# Shaping a minibinder against a cupin domain

The target is a cupin type-1 domain-containing protein from Candidatus Magasanikbacteria, possibly one domain of a longer chain. Its site is a largely hydrophobic patch of strands, bordered by loops and polar side chains.

Target sequence: MEDEPFVTTYRFHKDDTKKTRVLESVRVGGVYITRMIIHPKAIVGNVYFKQTNMVFFAQVGQVHATFVQINGGQEKTFQLDPESGIIHIPPNVAFAIKNTQETDSVVVSFSDQPLHDRDDDVSYEVFTS

Starting binder, a helical chain of 75 residues: HLTPKEREELFERDTKQAFRKLTQLLSEPNPDLDEIEKVLNEFMELVKDVEGAEELIEFIEAMRKQVEKKKAEQQ

All structures here are modelled, and each effect comes from comparing predictions rather than measurements. Each design makes one substitution in the running best, which changes only when a design beats it.

## 1. E55L

Problem: In the binder's third helix, E55 lies against target I33 and forms a salt bridge with target R35. What happens if leucine takes its place?

Solution: The substitution is predicted to be advantageous and is carried forward. L55 keeps I33 and adds target F12. Burying a nonpolar side chain here is probably worth more than the lost charge pair.

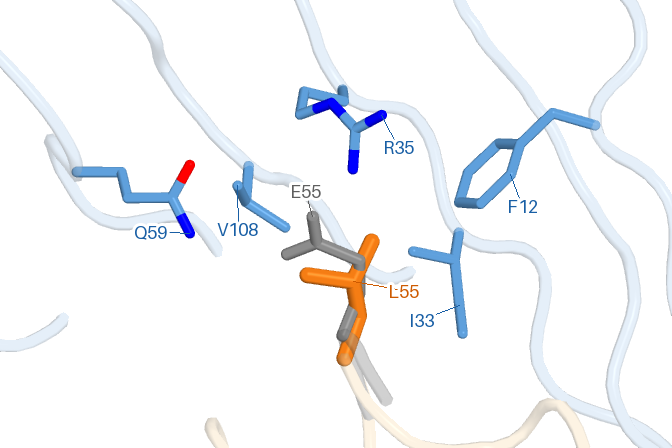
E55L near target F12, I33 and R35, with the old side chain gray, the new one orange and target residues blue. Each close-up shows one of several predicted models, with close polar atoms joined by dashes; the discussion ignores those that don't recur across predictions.

## 2. T3S

Problem: Binder T3, in the opening loop, has no stable contact with the target. Does serine change anything?

Solution: The design scores level with the running best. S3 also stays off the interface, so the missing methyl group seems unimportant.

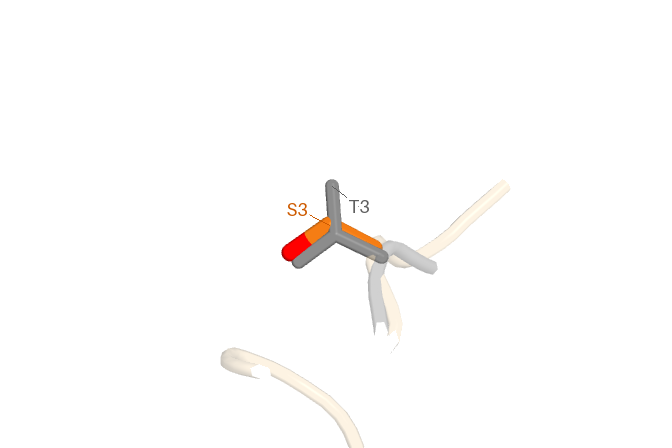
T3S, with no target residue near enough to draw.

## 3. F19Q

Problem: From the first helix, binder F19 contacts target V31, N53, V55, F110, S111 and D112. How does glutamine fare?

Solution: It is predicted to be severely damaging. No reliable bound arrangement emerges, so new contacts cannot be read. A flexible amide is presumably a poor substitute for a large nonpolar ring.

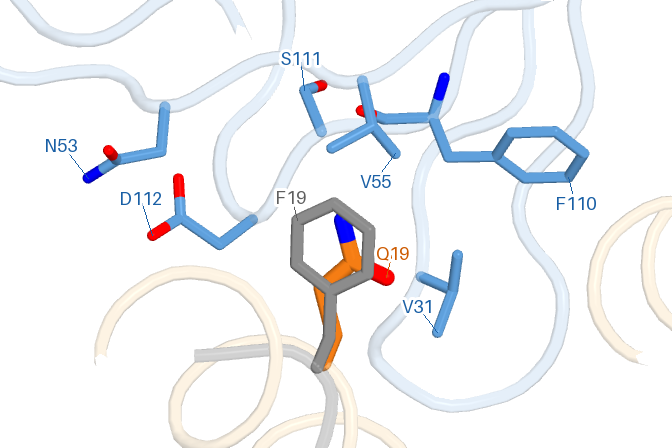
F19Q among target V31, N53, V55, F110, S111 and D112.

## 4. P4E

Problem: Binder P4, at the start of the first helix, only grazes target E2. What does glutamate do here?

Solution: The prediction is essentially unchanged. E4 makes no lasting contact, which suggests that the original touch contributes little.

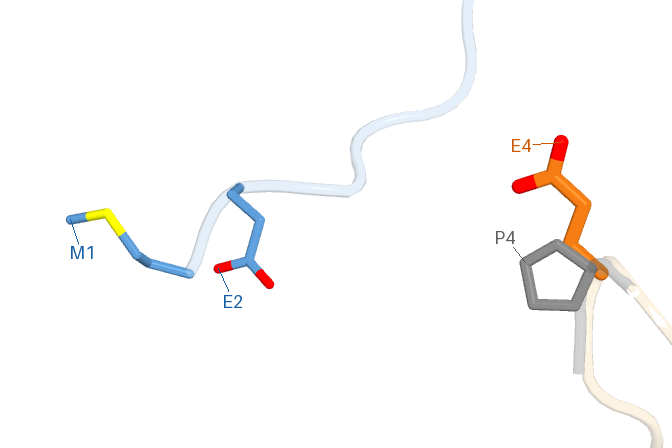
P4E near target M1 and E2.

## 5. L56F

Problem: Binder L56, in the third helix, nestles against target V28, V31 and F110. How does phenylalanine compare?

Solution: The design comes out behind in the prediction. F56 keeps all three partners and adds target I33, so the contacts do not explain the loss. Perhaps the rigid ring fits less comfortably than leucine.

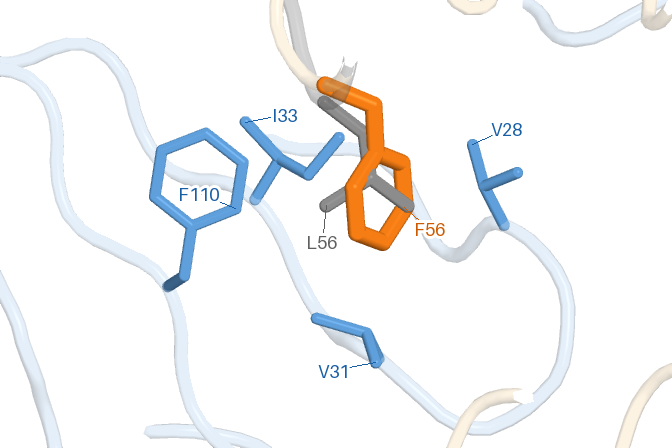
L56F with target V28, V31, I33 and F110.

## 6. E51I

Problem: Binder loop residue E51 brushes target V7, T8 and Y10. What follows from a switch to isoleucine?

Solution: The switch is predicted to be tolerated, with no gain. I51 skims the same residues, probably too lightly for its hydrophobicity to count.

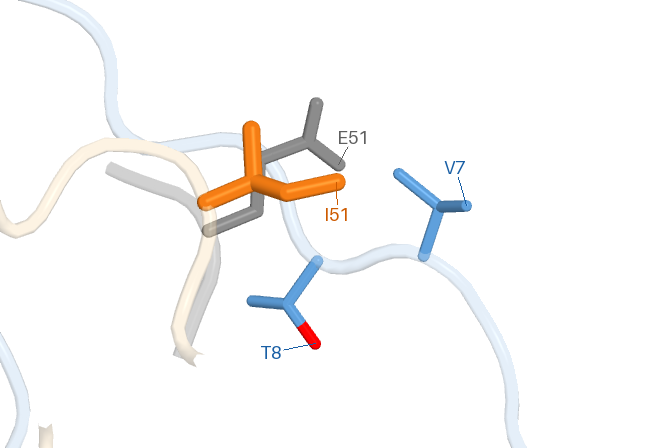
E51I near target V7 and T8.

## 7. E58N

Problem: Binder E58, in the third helix, hydrogen bonds to target Q59. What is the effect of asparagine?

Solution: It is expected to reduce affinity. N58 has no persistent target contact, and binder L26 loses its packing against target H88. The shorter side chain probably cannot reach Q59.

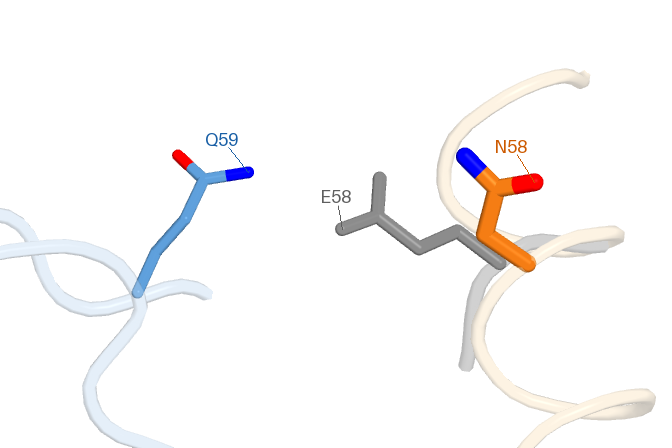
E58N beside target Q59.

## 8. F19H

Problem: Binder F19 spans the target surface from V31 and V55 to F110 and D112. How does histidine behave there?

Solution: The design scores below the running best, though less drastically than F19Q. H19 keeps most partners but loses target V55, while other contacts shift, including the loss of binder R20's packing on target D112. A smaller, polar ring seems to replace phenylalanine only partly.

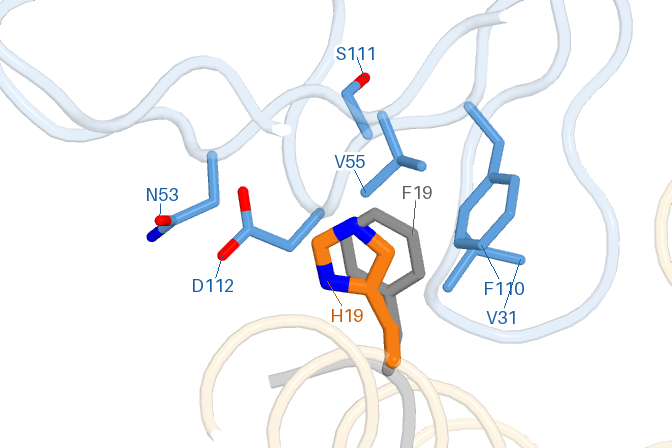
F19H among target V31, N53, V55, F110, S111 and D112.

## 9. K5W

Problem: Binder K5, early in the first helix, does not steadily engage the target. What does a bulky tryptophan bring?

Solution: The prediction hardly moves. W5 finds no stable partner either, so its extra surface apparently goes unused.

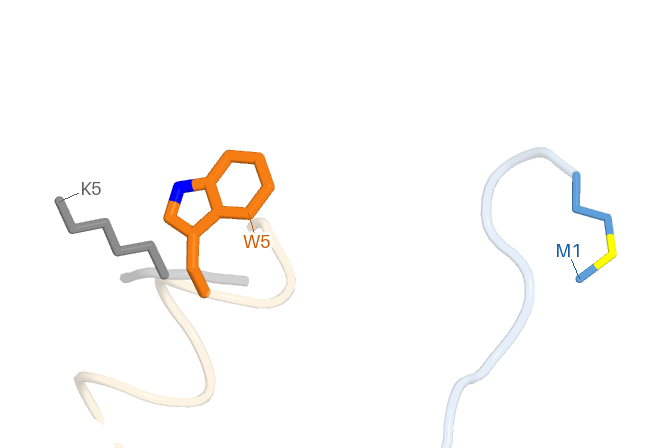
K5W near target M1.

## 10. L26V

Problem: Binder L26, late in the first helix, rests against target H88. Does shortening it to valine matter?

Solution: The substitution is predicted to be neutral. V26 only grazes H88, suggesting that this contact is dispensable.

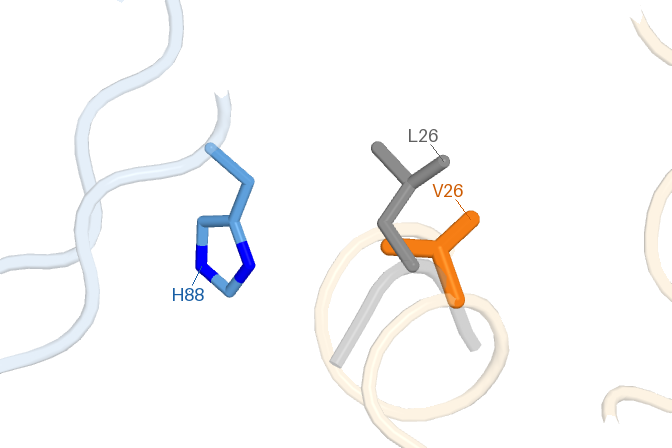
L26V beside target H88.

## 11. E12A

Problem: Binder E12, in the first helix, touches target G29. Its starting salt bridge with target R27 is absent from the running best. What does alanine do?

Solution: The two designs score about equally. A12 still touches G29, although binder L26 slips off target H88. The carboxylate appears unnecessary.

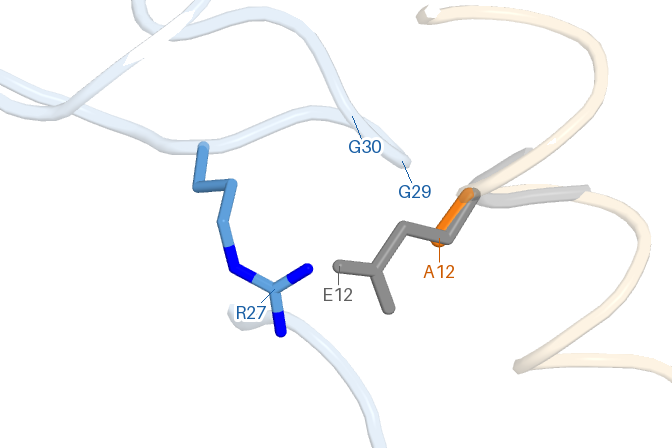
E12A near target R27, G29 and G30.

## 12. F59M

Problem: Binder F59, in the third helix, presses against target V55, F57, I86 and F110. How does methionine fare?

Solution: The design comes out ahead in the prediction and becomes the running best. M59 contacts just V55 and F110, but binder L55 gains target F110, and binder Q66 gains target G85 and I86. A flexible nonpolar chain may let the helix settle more closely.

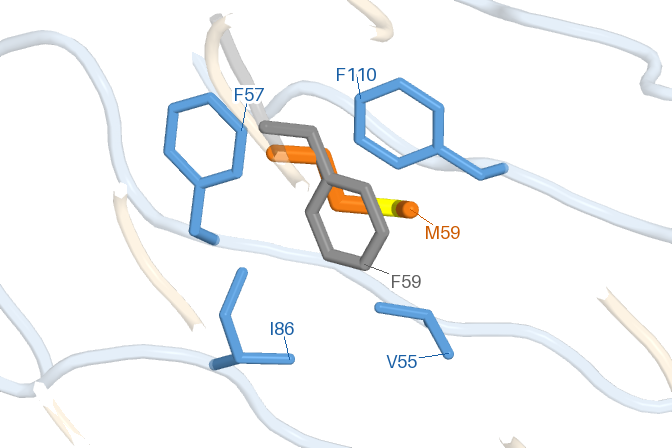
F59M with target V55, F57, I86 and F110.

## 13. A62I

Problem: One turn further along, binder A62 touches target I86. What happens with isoleucine?

Solution: The substitution is expected to enhance affinity and is kept. I62 reaches target F57 and G85 as well as I86, though binder L55 loses target F110. The branched side chain probably fills space that alanine leaves empty.

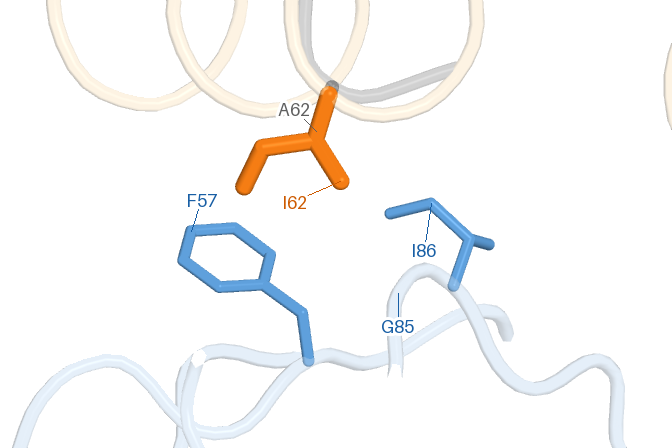
A62I with target F57, G85 and I86.

## 14. F11M

Problem: Binder F11, in the first helix, lies over target V28 and G29. How does methionine compare?

Solution: It is predicted to be tolerated, without improving the design. M11 only brushes target Y10, G29 and G30, while binder A53 picks up V28, perhaps compensating.

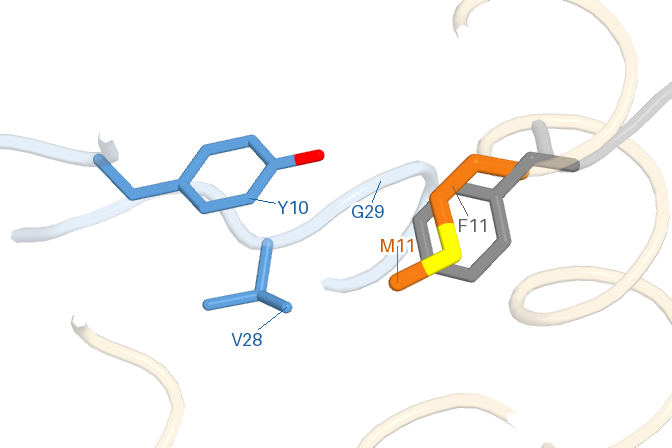
F11M near target Y10, V28 and G29.

## 15. M59S

Problem: In the running best, binder M59 meets target V55, I86 and F110. What does serine do in its place?

Solution: The design scores far below the running best. S59 touches target F57 and F110 but loses V55 and I86. Binder L56 also loses target V31, and binder Q66 loses its packing and backbone hydrogen bond with I86. A small polar residue likely leaves this hydrophobic hollow unfilled.

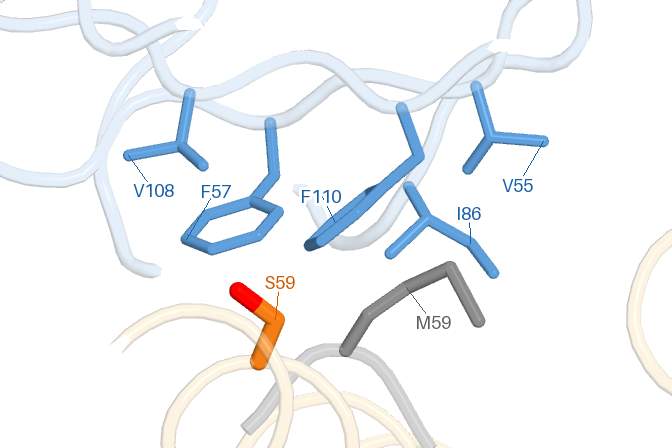
M59S among target V55, F57, I86, V108 and F110.

## 16. I62F

Problem: Binder I62 sits against target F57, G85 and I86. What is the effect of phenylalanine?

Solution: It is predicted to be damaging. F62 retains only I86, and binder Q66 loses both its packing and its hydrogen bond there. The space seems to suit something larger than alanine but more compact than an aromatic ring.

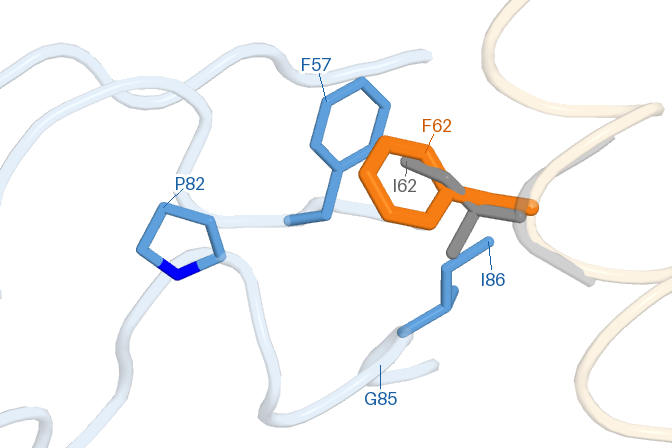
I62F with target F57, P82, G85 and I86.

## 17. S27T

Problem: Binder S27, at the end of the first helix, now makes only glancing contact with target N53 and H88. Does threonine make a difference?

Solution: The prediction shows no clear change. T27 is just as loosely engaged, so its added methyl probably buries little.

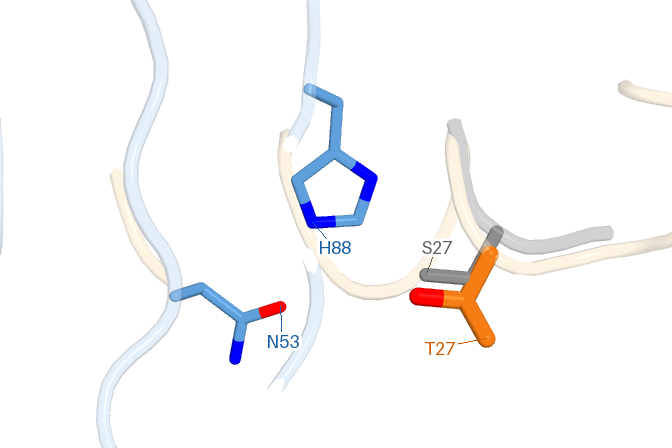
S27T near target N53 and H88.

## 18. K16E

Problem: Binder K16, in the first helix, leans on target G30. What does reversing its charge do?

Solution: The design scores on a par with the running best. E16 keeps G30, and binder L55 regains target F110. The contact with glycine seems indifferent to charge.

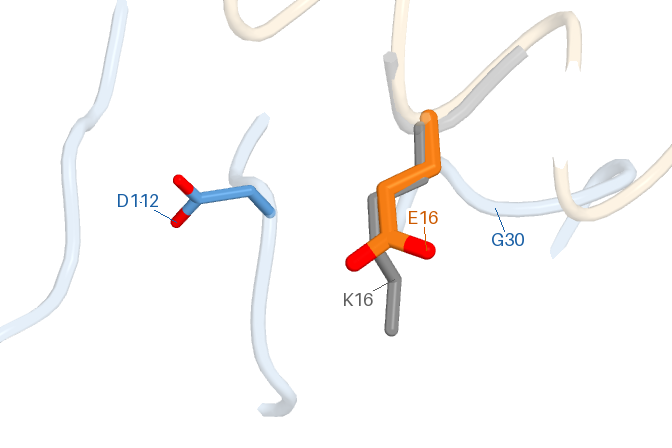
K16E near target G30 and D112.

## What the predictions favor

The best design overall comes from design 13 and combines E55L, F59M and A62I. It scores far above the start, with a confidently predicted interface.

Final binder: HLTPKEREELFERDTKQAFRKLTQLLSEPNPDLDEIEKVLNEFMELVKDVEGAELLIEMIEIMRKQVEKKKAEQQ

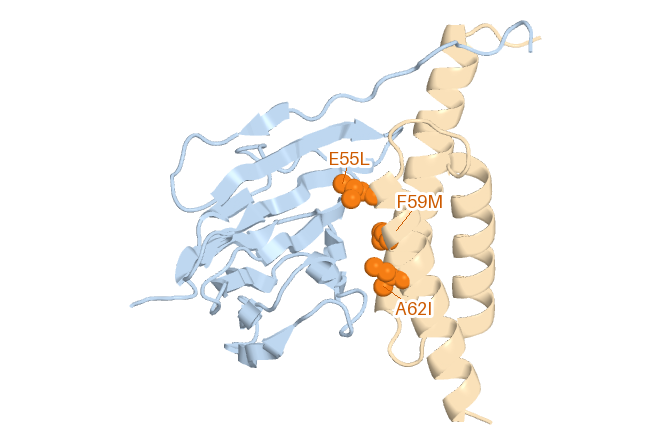
The final complex, with the target pale blue, the binder pale orange and side chains that differ from the start as orange spheres.

The predictions favor well-fitted nonpolar side chains over the target's strands. On the binder's first helix, that means phenylalanine at 19, against target V31, V55 and F110. On the third, it means leucine at 55 toward target F12 and I33, leucine at 56 over target V28 and V31, flexible methionine at 59 against target V55 and F110, and branched isoleucine at 62 beside target F57 and I86.

At the rim, glutamate at binder 58 is favored over asparagine, probably because it reaches target Q59. The final model also pairs binder R20 with target D112, and hydrogen bonds binder T15 and Q66 to the backbone of target G30 and I86, respectively, although none of these three binder residues is varied.

The substitutions tried at binder positions 3, 4, 5, 11, 12, 16, 26, 27 and 51 make little predicted difference. The predictions disfavor polar residues at 19, a small polar residue at 59, and phenylalanine at 56, 59 or 62, where fit appears to matter more than bulk.